Biochemist: A proline stands out at this site, on a target loop where the antibody's heavy chain gathers around it. The target is a DUF1653 domain-containing protein from Cytophagales.

Its sequence is: MNQKDYLVKATNNKDYNIRLCEILATGSETEACDKIYIIYKTPEGEYLKRVKHFHPMSGAPDVTYEIISSKEFAHYQQQKLI

The starting antibody Fv is: VH: EVQLVESGGGLIQPGGSLRLSCAASGFTFSSYVMSWVRQAPGKGLEWVSVIYLNGNTYYADSVKGRFTISRDNSKNTLYLQMSSLRAEDTAVYYCARDRFQSFRYWGQGTMVTVSS VL: DIQMTQSPFTLSASVGDRVTITCRASQSDENSHNWYQQKPGKAPKLLIYAALILASGVPSRFSGSESGTDFTLTISSLQPEDFATYYCQQSENDIYTFGQGTKVEIK

Predicted starting complex, target first:
């Protein structure tokens, strides 16, 4: 596998190497949610949120990456569900 | 309380057809994606097929064109219609409840043997 | 189909050992990776889903990790009941793939 398999593009259009990131949290937002998230800490100290959105109605999930604030991260720390 | 019970397995000749059923209980069947997974004797797990809530279906390349997954929500039953069976289709067939593209609940399996 | 390379194929360990099983996908690091335990004559049991999340009722000695296309299952302190075969599984574009399996022998 090459290094491109670890590079992801966030919604701010910046590339991140998730191999260099620390996993801080995982979970789903609610019991009925079709979304699973992982929150990373980047080497620069940013919070990078990966969301995988499952579509039981019709097909394959999609994945997005977004930089979130420390305030928003605090909300996800309360939601260690499963 | 979640239960999945497969049936319809047996001995069949190559080229034959067989229909498997999976009876579901203990959950709202119509709200869950369902899959078939098989395991040849002494071998690993192989995913076979999935059916989504809107009726979309997908298949492993090894069975595409020969197997058809379907469901009847009024009977809480998942089906696998198998045709043009080959020796390599010999396996225990499991139905599984699919969420987050993972399989939390499995049936006990039903054995299909394809042999001359 | 995605190729999954699971290693090792077999592993011998003593009770109390830390055991790590690795699965490497041939494509895409954005798919959920799942881990299953299977004992002879039984259906598989989900251990880990979404690479990292422990399924309900699974002991905390099991954990998952991911780094790109490399996914691991770790048993922090192997117990006698952990003798089993372990499978990784992932999906891409509605196609699901299992690894070849790792048989863990307790000795």

How do we read the designs?

Structural biologist: Every structure here is computed, and every binding outcome is inferred from those models, not measured. HC and LC mark the antibody's heavy and light chain residues, numbered sequentially along each chain. Each design is compared with the parent sequence, meaning the best so far.

Biochemist: True or false: HC asparagine 54 to leucine, HC arginine 99 to histidine and LC isoleucine 53 to glutamine together loosen predicted binding.

Structural biologist: True, it is predicted to bind far less tightly. In the parent, HC Asn54 hydrogen-bonds to the backbone of target Met57, HC Arg99 to that of target Glu31 and Cys33, and LC Ile53 rests on target Thr26 and Gly27. The variant has no reliable placement, so I cannot single out a mutation.

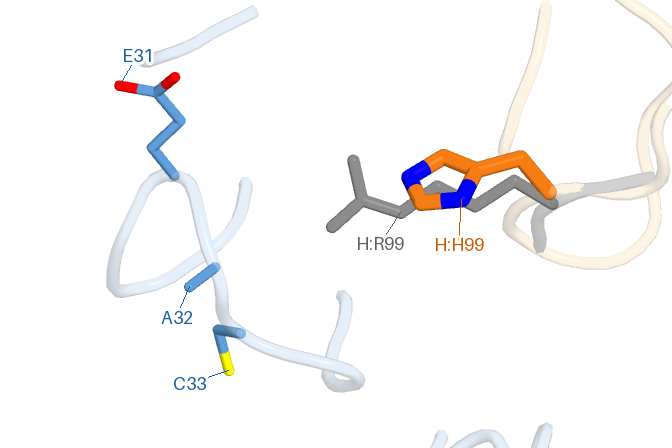
HC arginine 99 to histidine, overlaid on the parent's pose, with the old side chain gray, the new one orange, and target Glu31, Ala32 and Cys33 blue. Throughout, dashed lines are the polar contacts of just the one model drawn; the text goes by what most predictions agree on, which may be fewer bonds.

Biochemist: What is the expected affinity change for HC arginine 99 to glutamine, LC glutamate 30 to lysine and LC aspartate 94 to asparagine?

Structural biologist: A predicted increase, and all three carry forward. HC Gln99 trades arginine's bonds to the target backbone for a hydrogen bond and packing with target Asp34. LC Asn94 keeps the contacts with target Gly59 and Ala60. LC Lys30 retains target Val63 but gives up target Lys52 and Tyr65, both of which LC Asp29 now bonds to, while LC Ser32 loses its bond to target Lys52. The credit belongs to the set.

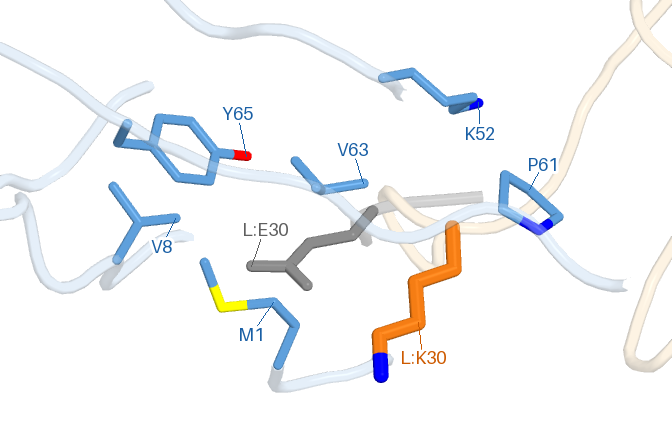
LC glutamate 30 to lysine, with target Lys52, Val63 and Tyr65.

Biochemist: Claim: HC valine 33 to proline, HC tyrosine 52 to asparagine and LC aspartate 29 to phenylalanine make a better binder. Agree or disagree?

Structural biologist: Disagree; predicted binding is far worse. HC Val33 and Tyr52 both lie against target Pro56 in the parent, and LC Asp29 hydrogen-bonds to target Tyr65, which a phenylalanine side chain cannot do. Disturbing both patches may be why no dependable complex emerges.

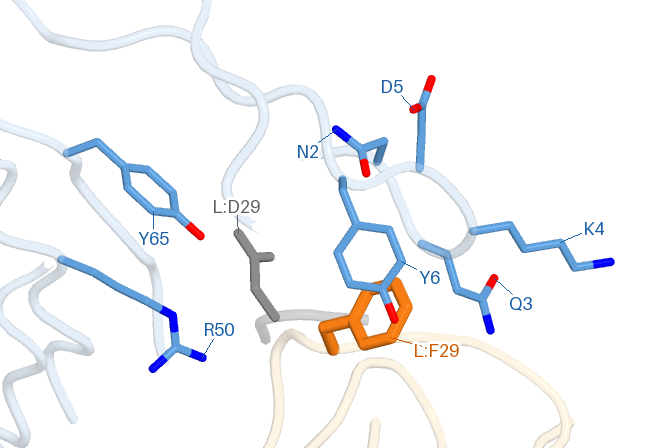
LC aspartate 29 to phenylalanine, overlaid on the parent's pose near target Asp5, Arg50 and Tyr65.

Biochemist: Would you expect HC asparagine 54 to glycine with LC alanine 50 to glycine to help engagement?

Structural biologist: Yes, it is predicted to help, and this becomes the parent sequence. HC Gly54 sheds the side-chain contacts but keeps the backbone hydrogen bond with target Met57. LC Gly50 only grazes target Ile36, where alanine packed, while LC Ile53 now reaches that residue, LC Tyr49 meets target Ser28 and LC Thr69 meets target Met1. Trimming perhaps lets neighbours settle closer, though neither mutation is isolated.

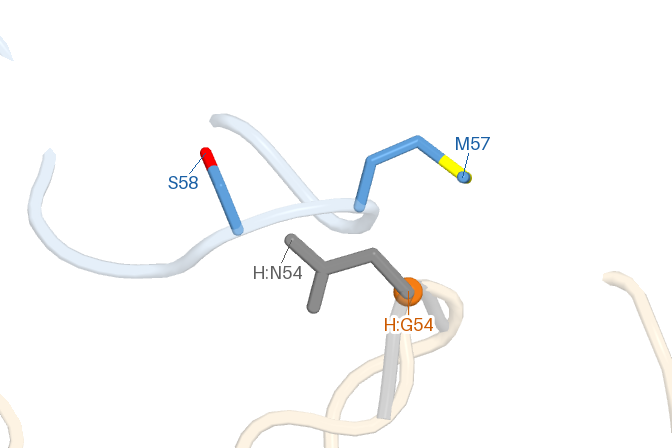
HC asparagine 54 to glycine, beside target Met57 and Ser58.

Biochemist: What do HC tyrosine 52 to serine, LC leucine 52 to proline and LC asparagine 94 to aspartate do to affinity?

Structural biologist: They reduce predicted affinity sharply, leaving the binding position uncertain. Serine is probably too small to cover target Pro56, Ser58 and Gly59 as HC Tyr52 does. Proline may distort the loop that sets LC Leu52 against target Thr26 and Ile38, and LC Asp94 restores a charge where asparagine meets target Gly59 and Ala60.

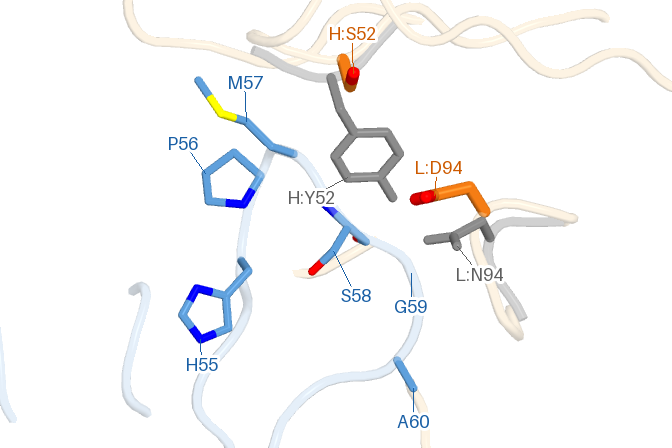
HC tyrosine 52 to serine and LC asparagine 94 to aspartate, with target His55 through Ala60.

Biochemist: True or false: a design with HC glycine 55 to valine, HC glutamine 101 to tyrosine and LC tyrosine 49 to phenylalanine binds less tightly.

Structural biologist: True, far less tightly in the prediction. HC Tyr101 keeps target Phe54 and Pro61 and even adds bonds to the backbone of target Gly59 and Ala60. But LC Phe49 lacks the hydroxyl that bonds to target Ser28, HC Val55 finds no steady partner, and nearby HC Asn56 loses its bond to target Ser58. New contacts need not repay those lost.

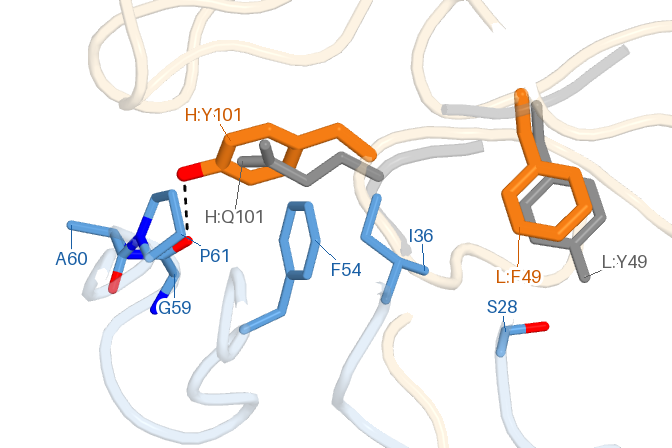
HC glutamine 101 to tyrosine and LC tyrosine 49 to phenylalanine, with target Ser28, Ile36, Phe54 and Pro61.

Biochemist: What affinity change do you expect from HC tyrosine 52 to leucine with LC isoleucine 53 to aspartate?

Structural biologist: A large predicted decrease, with no trustworthy docking. Leucine takes the flat ring away from the target's Pro56 loop. Aspartate puts a charge where LC Ile53 covers target Thr26, Gly27 and Ile36, and burying it there is probably costly.

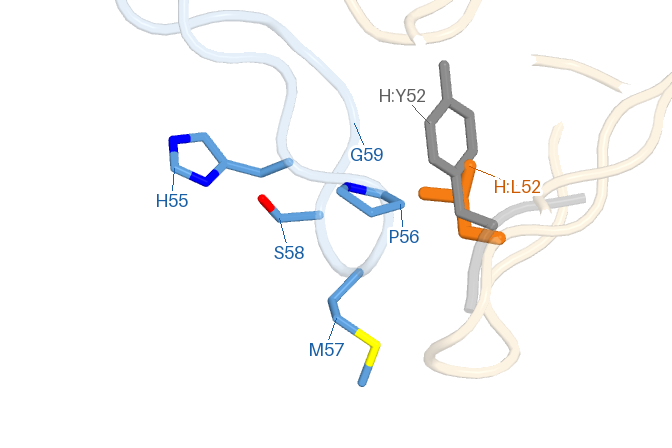
HC tyrosine 52 to leucine, overlaid on the parent's pose by target Pro56, Ser58 and Gly59.

Biochemist: Claim: HC tyrosine 52 to isoleucine with LC aspartate 29 to glutamate improves on the parent sequence. Agree?

Structural biologist: Disagree; modelled binding is much worse. HC Ile52 keeps target Ser58 but loses target Pro56 and Gly59. The longer LC Glu29 still bonds to target Tyr65, yet loses the backbone bond to target Lys52 and the packing around target Val63. Keeping the charge does not preserve the fit.

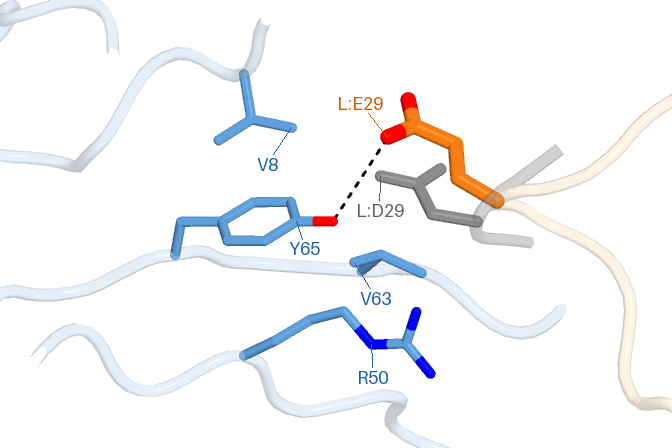
LC aspartate 29 to glutamate, with target Arg50, Val63 and Tyr65.

Biochemist: Would HC asparagine 56 to leucine, HC phenylalanine 100 to isoleucine and HC glutamine 101 to phenylalanine help the antibody engage?

Structural biologist: No, they are expected to hinder it severely. The parent's HC Phe100 nestles among target Ser28, Thr30, Asp34, Lys35, Ile36 and Phe54, a space isoleucine probably fills poorly. Leucine cannot copy HC Asn56's bond to target Ser58, and HC Phe101 adds bulk near target Phe54 and Pro61. The new arrangement is too uncertain to read.

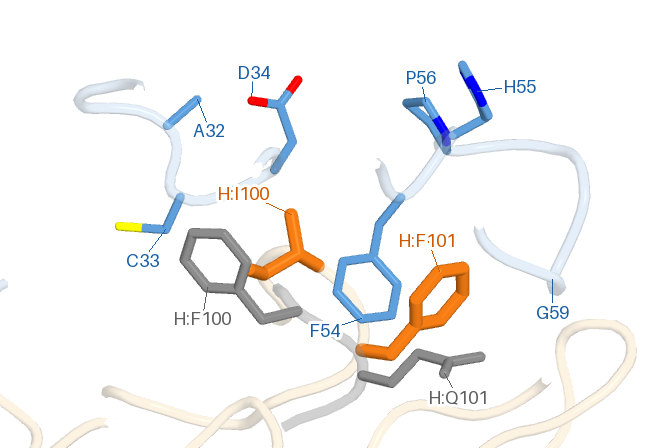
HC phenylalanine 100 to isoleucine and HC glutamine 101 to phenylalanine, with target Asp34, Phe54 and Pro56.

Biochemist: What does HC glutamine 101 to phenylalanine do to affinity when paired with LC serine 32 to valine?

Structural biologist: The pair greatly reduces predicted affinity. In the parent, HC Gln101 lies against target Phe54 and Pro61, while LC Ser32 just brushes target Lys52 and Phe54. Larger, nonpolar side chains may crowd this region, but there is no settled complex to confirm that.

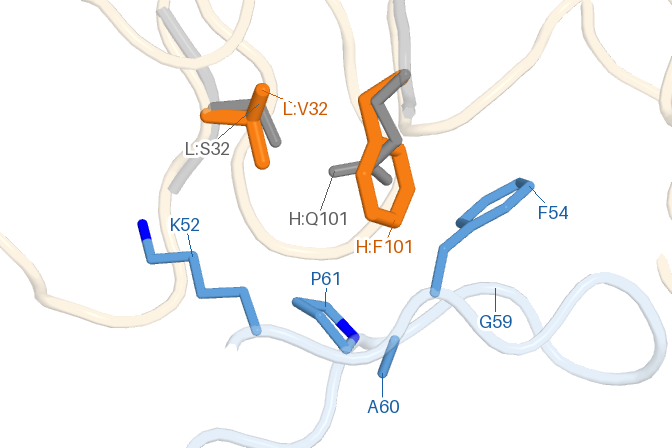
HC glutamine 101 to phenylalanine and LC serine 32 to valine, with target Lys52, Phe54 and Pro61.

Biochemist: True or false: HC asparagine 56 to tyrosine with LC lysine 30 to arginine weakens binding.

Structural biologist: True, the predicted weakening is large. HC Tyr56 loses the bond to the backbone of target Ser58 and merely skims target Met57. LC Arg30 stays as peripheral as lysine. Elsewhere, HC Gln99 lets go of target Asp34, which suggests a wider shift.

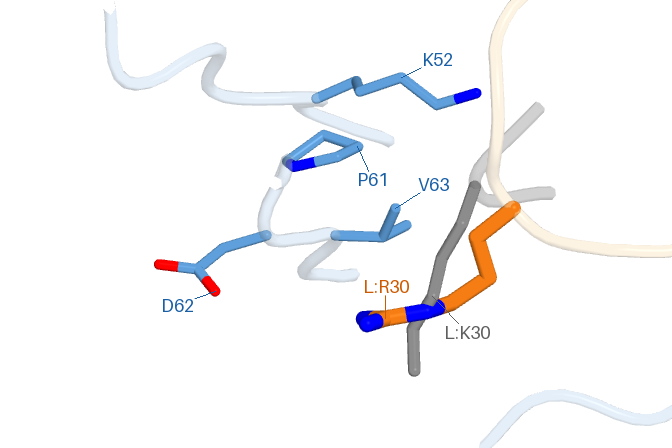
LC lysine 30 to arginine, near target Lys52, Pro61 and Val63.

Biochemist: What is the expected affinity change for HC tyrosine 52 to serine with LC leucine 52 to histidine?

Structural biologist: A steep predicted decrease, without a convincing bound arrangement. The ring over target Pro56 is gone again, and a more polar side chain replaces the leucine against target Thr26 and Ile38. Both chains plausibly lose packing.

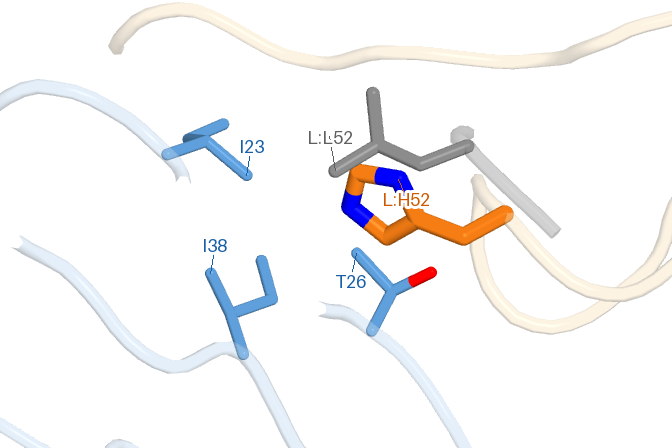
LC leucine 52 to histidine, with target Ile23, Thr26 and Ile38.

Biochemist: Claim: LC glutamine 27 to tyrosine gives a better binder. Agree or disagree?

Structural biologist: Agree, it is predicted to bind better, and it joins the parent sequence. LC Gln27 hydrogen-bonds to and leans on target Tyr6. Tyrosine gives up that bond but lies against both target Asp5 and Tyr6. This lone mutation earns the credit, probably because its ring covers more surface.

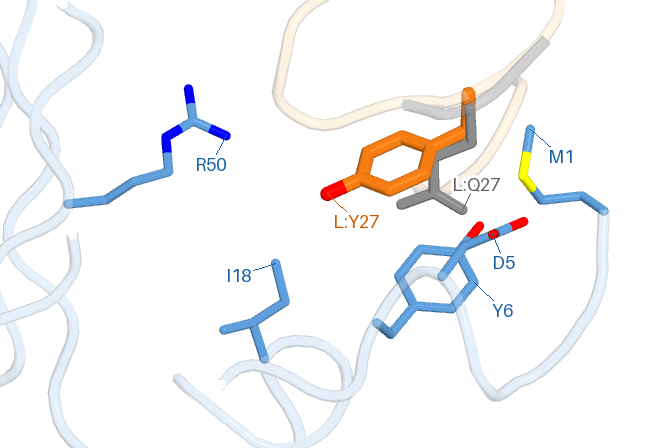
LC glutamine 27 to tyrosine, with target Met1, Asp5 and Tyr6.

Biochemist: Would you expect LC lysine 30 to serine, LC glycine 50 to serine and LC leucine 52 to histidine to help?

Structural biologist: No, predicted engagement suffers badly. Both serines touch the target only lightly, like their predecessors. LC His52 keeps target Ile23 but loses target Thr26 and Ile38, suggesting that this largely nonpolar patch prefers leucine. HC Gln99 also loses target Asp34, and a new backbone bond from LC Gly68 to target Tyr6 apparently cannot compensate.

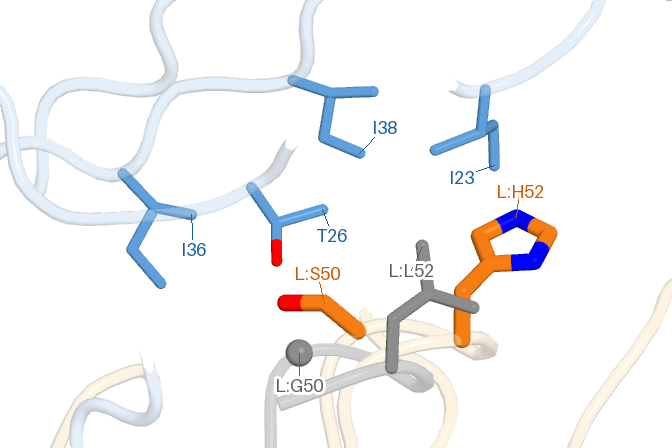
LC leucine 52 to histidine and LC glycine 50 to serine, with target Ile23, Thr26, Ile36 and Ile38.

Biochemist: What happens to affinity with LC tyrosine 27 to histidine, LC lysine 30 to tyrosine and LC tyrosine 49 to serine?

Structural biologist: Computed affinity falls a long way, and the antibody cannot be placed reliably. Histidine shrinks the ring on target Asp5 and Tyr6, LC Tyr30 adds bulk near target Lys52, and serine removes the ring lying on target Ser28 and Ile36. Any of these could contribute.

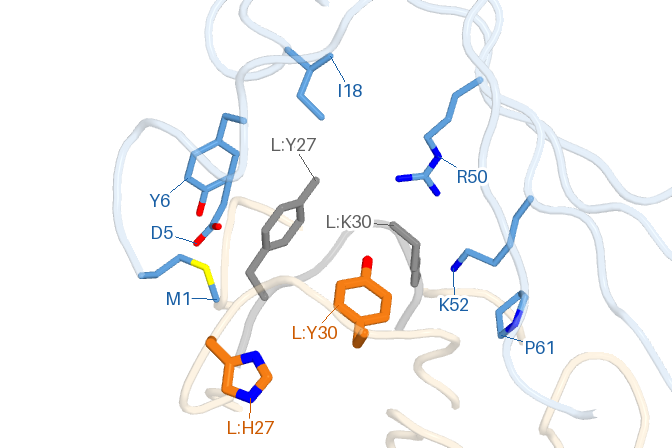
LC lysine 30 to tyrosine and LC tyrosine 27 to histidine, overlaid on the parent's pose near target Asp5, Tyr6 and Lys52.

Biochemist: True or false: HC tyrosine 52 to phenylalanine, HC tyrosine 58 to tryptophan and LC serine 28 to valine loosen binding.

Structural biologist: True, it is predicted to bind less tightly. HC Phe52 preserves the packing on target Pro56, Ser58 and Gly59, while HC Trp58 and LC Val28 make no lasting contact. LC Tyr27 slips off target Asp5, which may matter, but the contacts explain little else.

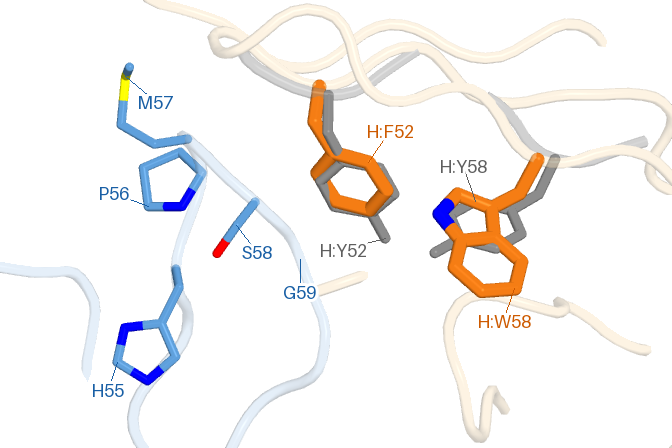
HC tyrosine 52 to phenylalanine and HC tyrosine 58 to tryptophan, with target Pro56, Ser58 and Gly59.

Biochemist: What affinity change is expected for HC leucine 53 to valine?

Structural biologist: None to speak of in the prediction, so the parent sequence stays. Valine keeps the backbone hydrogen bond with target Pro56 and the packing on target Pro56 and Met57. Either hydrophobic side chain seems sufficient.

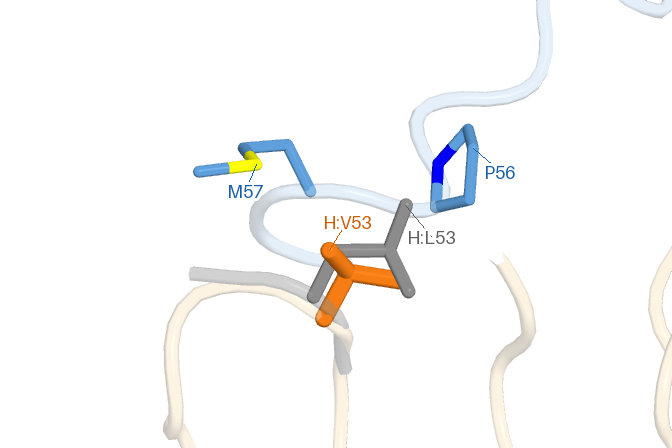
HC leucine 53 to valine, beside target Pro56 and Met57.

Biochemist: Which design comes out best overall?

Structural biologist: The one carrying HC Gly54 and Gln99 with LC Tyr27, Lys30, Gly50 and Asn94. It is predicted to bind far better than the start, with a confidently modelled interface.

Its sequence is: VH: EVQLVESGGGLIQPGGSLRLSCAASGFTFSSYVMSWVRQAPGKGLEWVSVIYLGGNTYYADSVKGRFTISRDNSKNTLYLQMSSLRAEDTAVYYCARDQFQSFRYWGQGTMVTVSS VL: DIQMTQSPFTLSASVGDRVTITCRASYSDKNSHNWYQQKPGKAPKLLIYGALILASGVPSRFSGSESGTDFTLTISSLQPEDFATYYCQQSENNIYTFGQGTKVEIK

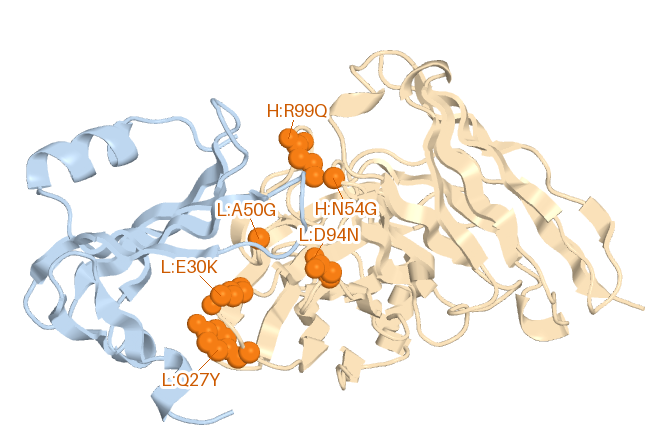
The whole final complex, with the target pale blue, the antibody pale orange and side chains that differ from the start as orange spheres.

Biochemist: So what does this target want from a binder?

Structural biologist: On the target's Pro56 loop, the predictions favor an aromatic ring at HC 52, with tyrosine in the best design. Beside it they favor leucine or valine at HC 53, glycine at HC 54, and asparagines at HC 56 and LC 94 to bond to the target backbone. HC Phe100 fills the space between target Ile36 and Phe54, flanked by HC Gln99 on target Asp34 and HC Gln101 on target Phe54.

Across the target's strands, they favor nonpolar LC Leu52 and Ile53, a tiny LC Gly50, and LC Tyr49 with its hydroxyl for target Ser28. The short LC Asp29 suits target Lys52 and Tyr65, and LC Tyr27 against target Asp5 and Tyr6 is the one gain traced to a single mutation.

They disfavor designs that remove the rings at HC 52 or HC 100, put aromatics at HC 101, replace HC Asn56, or place polar residues at LC 52 or LC 53. Those warnings all come from combined mutations, so each remains an inference.